# Fitting a Minibinder to Bacterial Dihydrofolate Reductase

The binder covers a patch of bacterial dihydrofolate reductase where a largely hydrophobic helix lies beside a loop rich in acidic residues, with arginines at the edges. The binder itself has 64 residues and three helices. Nothing here has been assayed: every structure and every effect on binding is a model's prediction.

Target sequence: MSVHLIWAQAHRRVIGAGGDIPWHVPGEQAIFKERTAGSTVVMGRATWDSLPRRPLPGRRNVVLTRDPGWTGDGAHVVHSPDLIGEVDFWVIGGAAVYQLFLPVAEHIVRTSIELDVEGDTFAPELGPDWKVTASTGWLTAPNGIRYVVEDLARV

Starting binder: SVSEMSREDLIDVAALMLMMRFIRRFKSSESSRAAIRERYRKMLEKMSRREQKRLLRKLLRSPQ

Here is the predicted structure of the unmutated complex.
């Protein structure tokens, strides 16, 4: 079983504000697409609602929700983590879903964006048992925003 | 009931239930299960008592 978490965060671990992503980093979405292509992605309802295209193409879209009546066109709905049915999947948000899966995760892809933004939703704090295993080094997006993509593993 | 459980019992039961939901889907050693349960215990310890109770009630209501 391989549980992967993937997110992009600004300074102070901000991942969202008011149900939106409070930045635009050209090229960052290509990394997300490349890493998750052909895979199963697992998300909460808020993240599903925030997707620019629903379902994300070329991926099995799983929405974890407690609402027994909720449906989304193109979503595979589960009400418990054990009903996901796959042993390899990518958790793509939001904050509560990251927290739920972090204890069983073995790999994180984290994009760190060099911005100060106000936010109300945060990536999980990572303990000392997480180590960076690969890094792009700092990159500069076409609009001048600096970012880095890191792979982390549990030691 | 959940309202009458000690903080320690809330954490123990919730951590066990969370760990058990994941181990059915993959082969795991006793040491791996113990590590996952301990990570859930640490997560739960950071929650308020109200948050712990809310989470445990949700776990008990989940479909099979």
């Amino acid at each position: 079983m391989s549980v992967h978490l993937i997110w992009a965060q600004a300074h102070r671990r901000v991942i969202g504000a008011g149900g939106d992503i409070p930045w635009h980093v050209p090229g960052e979405q290509a990394i997300f697409k490349e890493r998750t292509a052909g895979s199963t992605v697992v998300m909460g309802r808020a993240t599903w609602d925030s997707l620019p295209r629903r379902p994300l193409p070329g991926r099995r879209n799983v929405v974890l929700t407690r609402d027994p009546g909720w449906t989304g066109d193109g979503a595979h709905v589960v009400h418990s983590p054990d009903l996901i049915g796959e042993v390899d999947f990518w958790v793509i948000g939001g904050a509560a879903v990251y927290q739920l899966f972090l204890p069983v995760a073995e790999h994180i892809v984290r994009t760190s964006i060099e911005l100060d933004v106000e936010g109300d939703t945060f990536a999980p704090e990572l303990g000392p048992d997480w180590k960076v295993t690969a890094s792009t080094g700092w990159l500069t997006a076409p609009n001048g925003i600096r970012y880095v993509v890191e792979d982390l593993a549990r030691v | 009931s959940v309202s009458e459980m000690s903080r320690e019992d809330l954490i123990d039961v919730a951590a066990l239930m969370l760990m058990m939901r994941f181990i059915r889907r993959f082969k795991s050693s006793e040491s791996s299960r113990a590590a996952i349960r301990e990570r859930y215990r640490k997560m739960l310890e950071k929650m308020s008592r109200r948050e712990q109770k809310r989470l445990l009630r949700k776990l008990l209501r989940s479909p099979q």

At the start, the binder's first helix sets Phe22 against target Pro81, Phe101 and Val104, while Arg25 meets target Asp82. The second helix brings Ile36, Arg39 and Tyr40 to the area around target Pro103, and the third reaches target Arg66.

Each candidate is made from, and compared with, the best design so far, called the reference. Residues belong to the binder unless marked as the target's.

## Along the target's helix and acidic loop

Q: Is binding lost with F26L/Y40L?

A: Yes, predicted binding declines. In the reference, Phe26 touches target Met1, while Tyr40 hydrogen-bonds to the backbone of target Leu100 and covers target Pro103 and Val104. Leucine has neither ring nor hydroxyl, and the candidate cannot be placed reliably. Either edit could be responsible, and neither is kept.

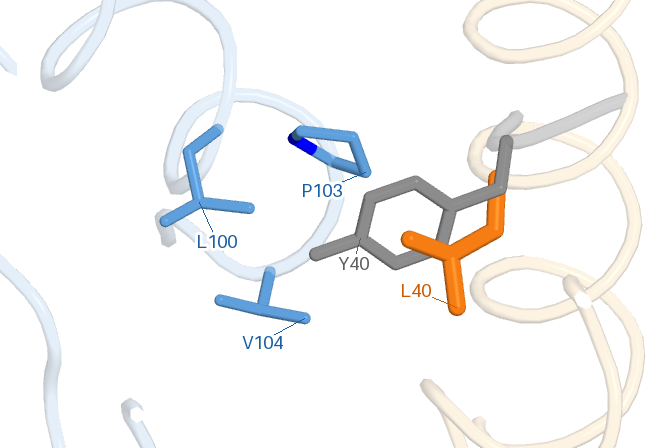
Y40L beside target Leu100, Pro103 and Val104, with the old side chain gray, the new one orange and target residues blue. Dashes in these pictures mark polar contacts in a single prediction; the text follows the consensus of the predictions, so the two can differ.

Q: How's binding affected by I36L/Y40W?

A: Negatively, the model predicts. Ile36 rests against target Val104, and leucine branches differently. Tryptophan keeps position 40 aromatic but adds bulk and lacks the hydroxyl. No dependable pose emerges, and both edits are dropped.

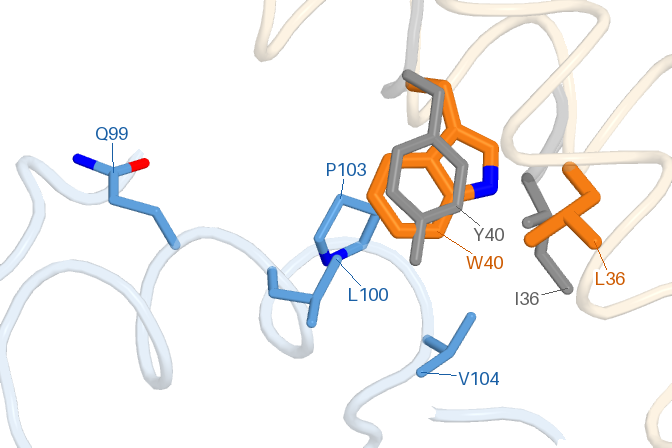
I36L/Y40W with target Gln99, Leu100, Pro103 and Val104.

Q: Does Y40W alone reduce the binder's affinity for the target?

A: Yes, predicted affinity seems to decrease, so this edit is unfavorable even without I36L. The pose is again uncertain. Perhaps the larger ring cannot reproduce tyrosine's bond to the backbone of target Leu100. Tyr40 stays.

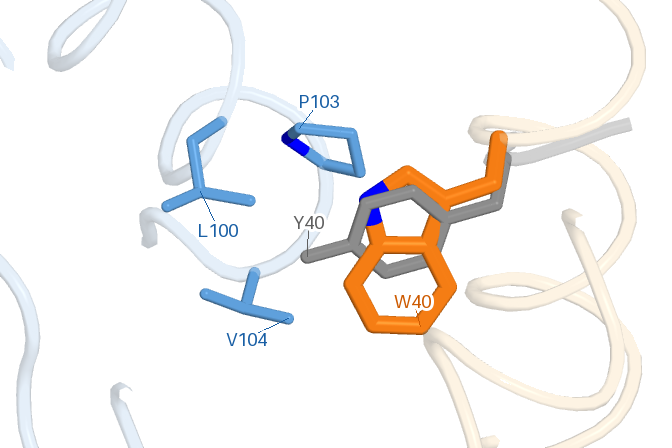
Y40W with target Leu100, Pro103 and Val104.

Q: Is binding lost with L18K/R25H?

A: Yes, modelled binding declines. Leu18 grazes target Leu100, and Arg25 hydrogen-bonds to the backbone of target Asp82. Lysine brings charge toward a nonpolar spot, and histidine has less reach than arginine. Either might explain why the candidate has no clear placement. The reference stands.

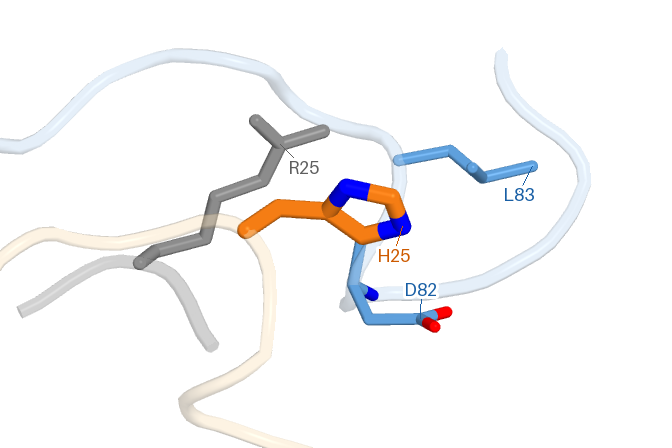
R25H near target Asp82 and Leu83.

Q: How's binding affected by Y40V?

A: Negatively, by prediction, and the pose becomes unreliable. Valine is short, less suited to helices, and unable to hydrogen-bond through its side chain to target Leu100. Since smaller and larger replacements both fare worse, tyrosine's shape and hydroxyl probably matter together. It is retained.

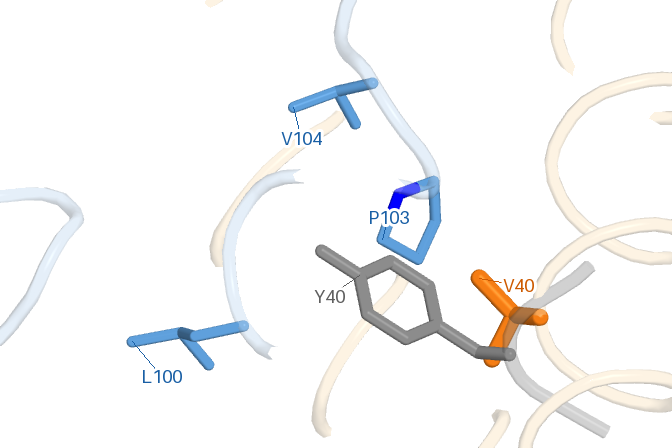
Y40V facing target Leu100, Pro103 and Val104.

Q: Does F22Y reduce the binder's affinity?

A: Yes, computed affinity seems to fall. Phe22 sits among target Pro81, Phe101 and Val104, where an added hydroxyl may crowd its neighbors or be buried without a partner. There is no trustworthy pose to confirm this, and the edit is discarded.

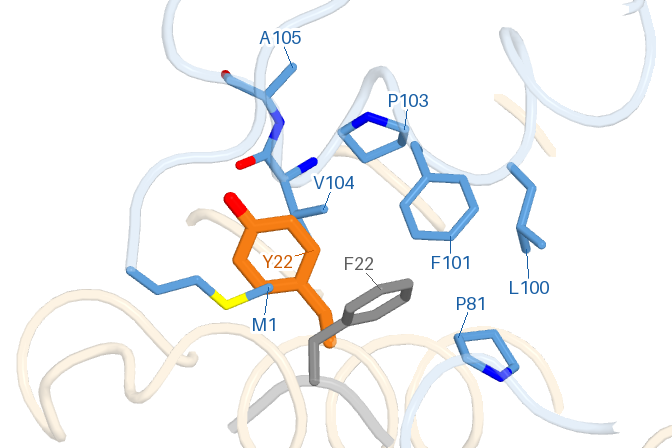
F22Y laid onto the reference pose, with target Pro81, Leu100, Phe101 and Val104.

Q: Is binding lost with R39E?

A: Yes, binding is expected to decline. Arg39 lies near target Arg154, so reversing its charge looks attractive. But it also leans on target Pro103 and hydrogen-bonds to that residue's backbone, and glutamate cannot donate such a bond. That loss may outweigh any attraction. The candidate's placement is uncertain, and the reference stands.

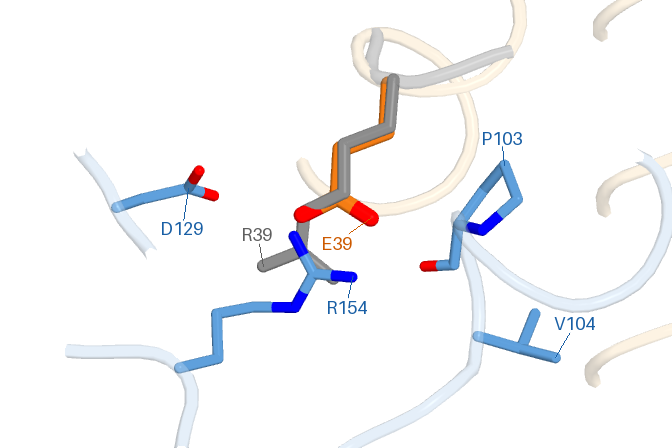
R39E laid onto the reference pose, with target Pro103, Val104, Asp129 and Arg154.

Q: How's binding affected by R25A?

A: It isn't, really, in the model. Alanine gives up the hydrogen bond and packing with target Asp82 and only brushes target Met1 and Val87. Arg25 stays but appears dispensable here. That casts suspicion on L18K in the earlier pair, although histidine could bring problems of its own.

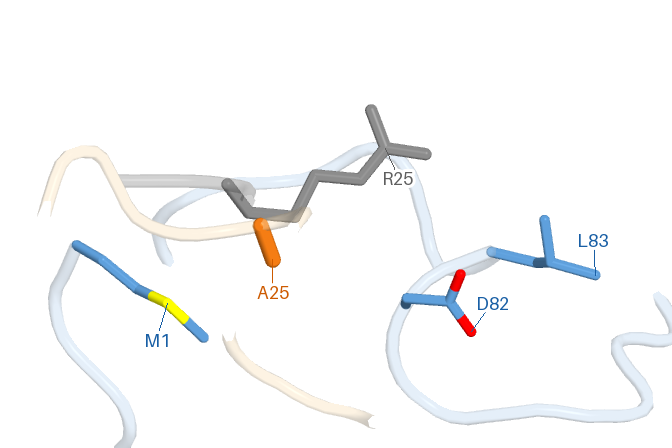
R25A near target Met1, Asp82 and Leu83.

Q: Does F22M/R39Q reduce the binder's affinity?

A: No, predicted affinity seems to increase, and this candidate becomes the reference. Flexible Met22 keeps the contacts with target Pro81, Phe101 and Val104. Neutral Gln39 still meets target Pro103, losing the backbone bond but also the like-charge pairing with target Arg154.

The pose shifts: Leu18 settles against target Leu100, Phe26 reaches target Phe89, and Arg25 bonds to the backbone of target Ile84, while Ile36 and Tyr40 leave target Val104. Easier packing and less repulsion may both help, but their effects cannot be separated.

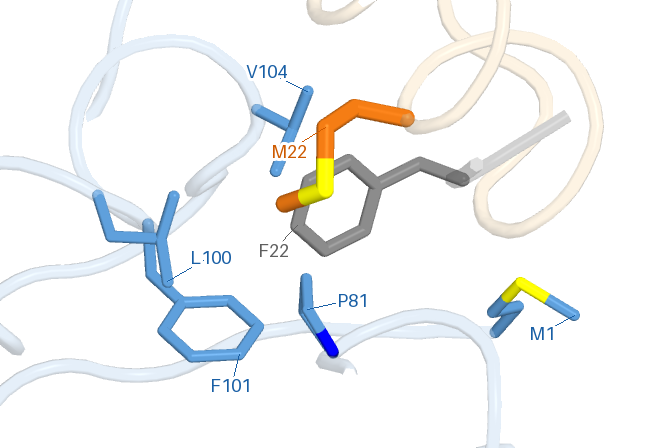
F22M among target Met1, Pro81, Leu100, Phe101 and Val104.

Q: Is binding lost with F26Y?

A: No, the model predicts a gain, and Tyr26 is carried forward. Phe26 by now nestles among target Met1, Val3, Phe89, Phe101 and Val104. Tyrosine preserves these contacts, touches target Asp82 and hydrogen-bonds to the backbone of target Pro81, though Arg25 loses its bond to target Ile84. An added hydroxyl probably pays here because it finds a partner.

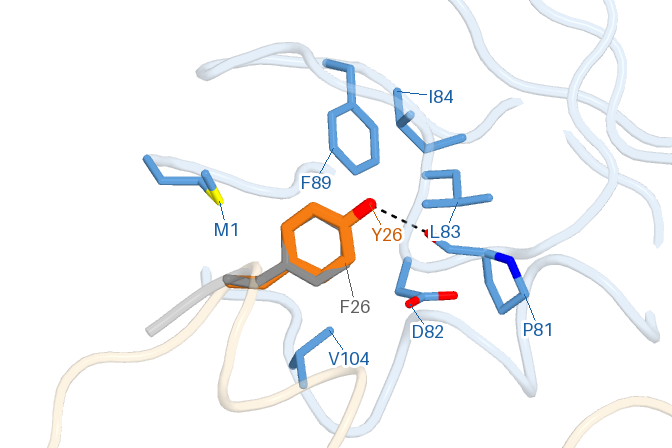
F26Y with target Met1, Pro81, Asp82, Phe89 and Val104.

## The flank near target Arg66

Q: How's binding affected by I23V/R54D?

A: Positively, by prediction, so both edits join the reference. Ile23 has no consistent target contact, and Val23 just skims target Val104. Arg54 presses against the likewise positive target Arg66, whereas Asp54 hardly reaches it. Relief of repulsion is a plausible reason, though neither edit is tested alone.

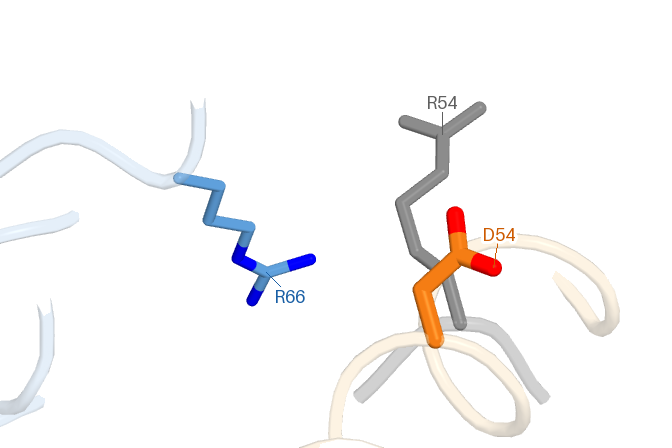
R54D beside target Arg66.

Q: Does M47D reduce the binder's affinity?

A: Yes, computed affinity seems to drop sharply. Met47 lies in a loop without lasting target contact, so contacts do not explain why a reliable pose disappears. Replacing a hydrophobic side chain with a charge may disturb the binder's own fold. Met47 stays.

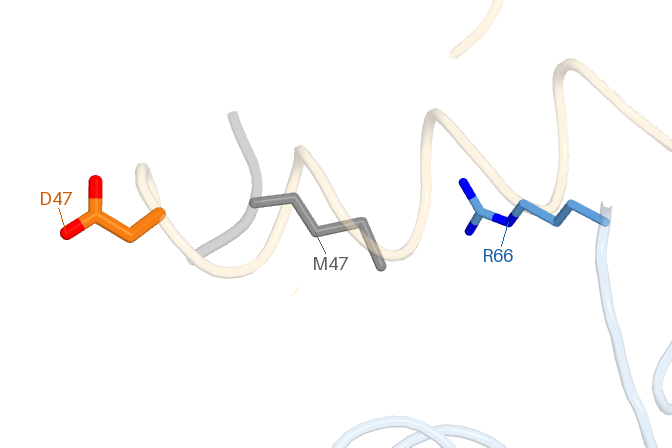
M47D laid onto the reference pose, with target Arg66.

## The central patch and the helices around it

Q: Is binding lost with M22F/Y40R?

A: Yes, predicted binding declines steeply, with no convincing pose. Met22 fits against target Pro81, Asp82, Phe101 and Val104, and the original phenylalanine may no longer suit the shifted interface. Arginine, meanwhile, puts a charge where Tyr40 covers target Leu100 and Pro103. Either could be costly, and both are dropped.

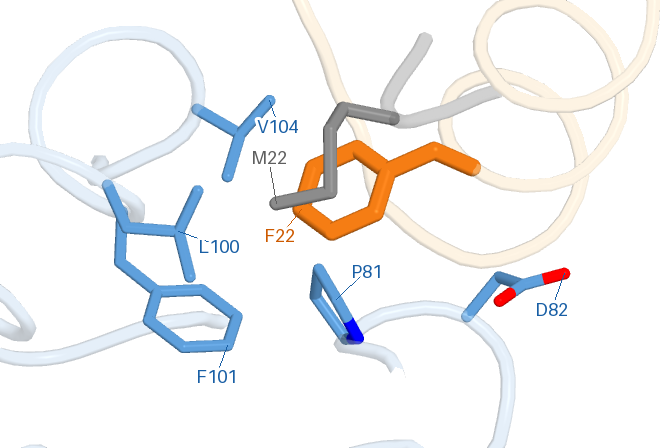
M22F among target Pro81, Asp82, Leu100, Phe101 and Val104.

Q: How's binding affected by M22Y/E51D?

A: Very negatively in the model, which cannot settle on a placement. Glu51 makes no regular target contact, whereas Met22 occupies the hydrophobic center. The earlier F22Y result points toward tyrosine as the problem, but shortening Glu51 may also weaken the third helix. The reference stands.

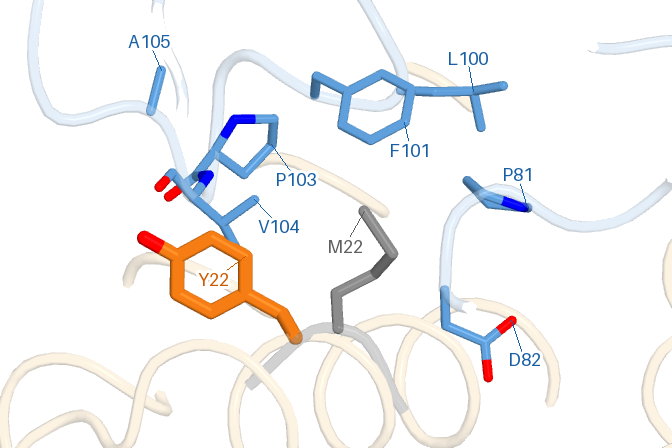
M22Y laid onto the reference pose, with target Pro81, Asp82, Phe101 and Val104.

Q: Does L10V reduce the binder's affinity?

A: No, predicted affinity seems steady. Neither side chain at this first-helix position engages the target consistently, and the smaller hydrophobic residue appears tolerated. With nothing gained, Leu10 remains.

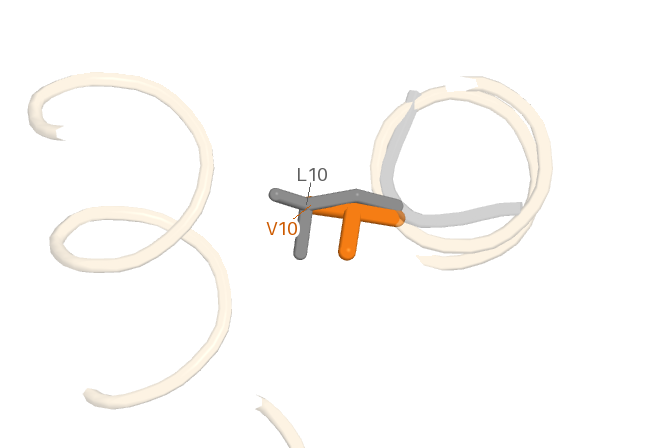
L10V, with no target residue close enough to draw.

Q: Is binding lost with L18F/E51I?

A: Yes, modelled binding declines greatly, and the pose is unresolved. Leu18 lightly touches target Pro81 and Leu100, where a rigid ring may not fit. Glu51 has no stable target contact but could support the fold. Both positions change only in pairs, so the cause remains open. Neither edit is kept.

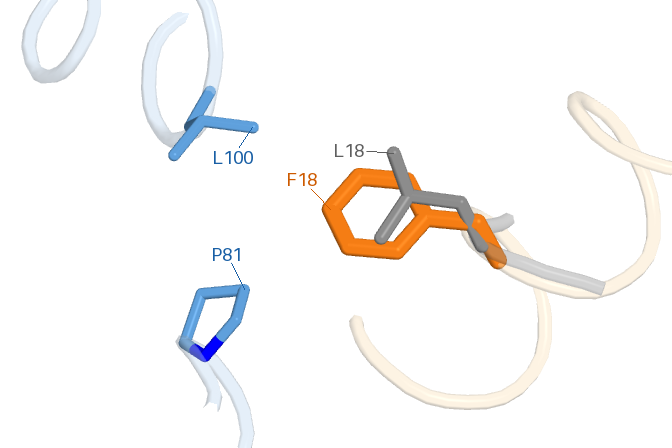
L18F near target Pro81 and Leu100.

## The polar rim

Q: How's binding affected by S31Q?

A: Hardly at all, by prediction. Unlike Ser31, glutamine reaches from the second helix to hydrogen-bond with target Arg154 and the backbone of target Pro103. Tyr26 also gains a backbone bond and packing with target Ile84. However, Lys27 loses its contact with target Val104 and its salt bridge to target Glu106, and Ile36 leaves target Pro103. The gains and losses apparently cancel, and Ser31 stays.

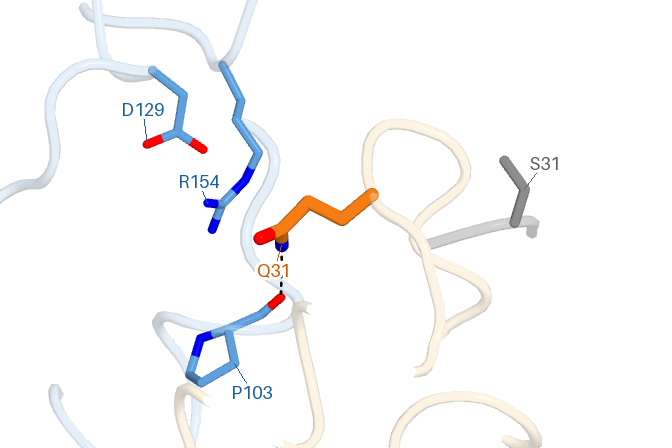
S31Q with the old binder laid onto the new pose, near target Pro103, Asp129 and Arg154.

Q: Does R21L reduce the binder's affinity?

A: No, computed affinity seems to hold. Arg21 hydrogen-bonds to target Ser80 and forms a salt bridge with target Asp82, while leucine simply lies against target Pro81 and Asp82. Met22 and Tyr26 lose touch with target Asp82, but Arg24 and Arg25 form salt bridges to it, and Leu18 closes on target Leu100. These neighbors may compensate. The reference keeps Arg21.

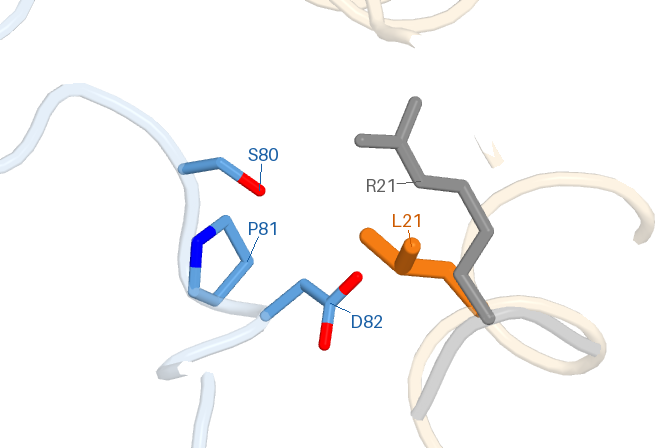
R21L beside target Ser80, Pro81 and Asp82.

Q: Is binding lost with K58Q?

A: No, a gain is predicted, and the candidate becomes the reference. Gln58, on the third helix, preserves lysine's hydrogen bond to the backbone of target His79 and also rests against target Arg66. A neutral amide probably sits more easily beside that positive charge. The gain comes despite Lys27 moving near the similarly charged target Arg154.

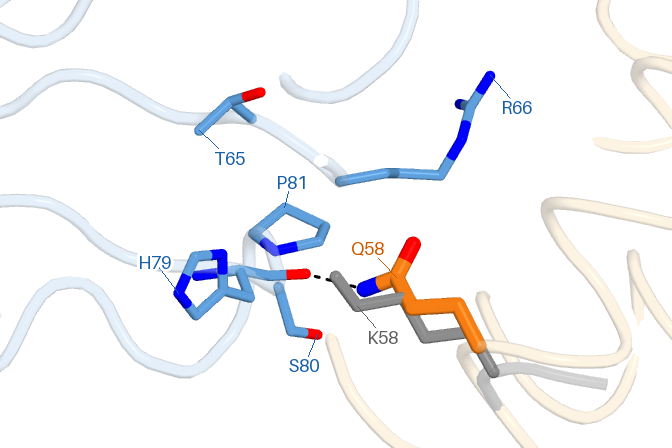
K58Q with target Thr65, Arg66, His79, Ser80 and Pro81.

## The interface as a whole

The best design carries F22M/I23V/F26Y/R39Q/R54D/K58Q. It is predicted to bind far better than the start, and its interface is modelled with confidence.

Final binder: SVSEMSREDLIDVAALMLMMRMVRRYKSSESSRAAIREQYRKMLEKMSRREQKDLLRQLLRSPQ

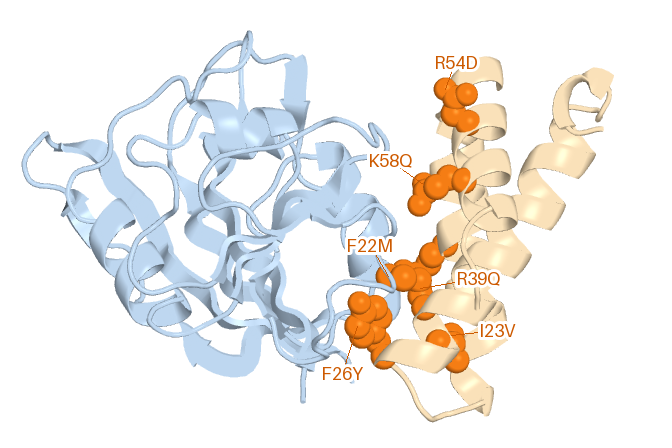
The final complex, with the target pale blue, the binder pale orange and side chains that differ from the start as orange spheres.

The predictions favor a hydrophobic center held by hydrogen bonds to the target's backbone. Flexible Met22 meets target Pro81, Phe101 and Val104. Tyr26 combines broad nonpolar packing with a bond to target Pro81, and Tyr40 bonds to target Leu100 while covering target Pro103. Ile36 adds contact with that proline, and Met43 with target Gln99 and Leu100.

At the rim, the favored designs carry neutral or acidic residues in place of several positive ones near the target's arginines: glutamine at 39 and 58, and aspartate at 54. Of these, only K58Q is tested alone. Positive residues find partners elsewhere, with Arg21 bridging to target Asp82 and Lys27 to target Glu106, although Arg21 appears replaceable.

The predictions argue against tyrosine at 22, glutamate at 39, aspartate at 47 and the tested replacements for Tyr40. They also favor judging the interface as a whole, since a new hydrogen bond can come at the expense of other contacts, and a residue that makes no lasting contact can still matter greatly.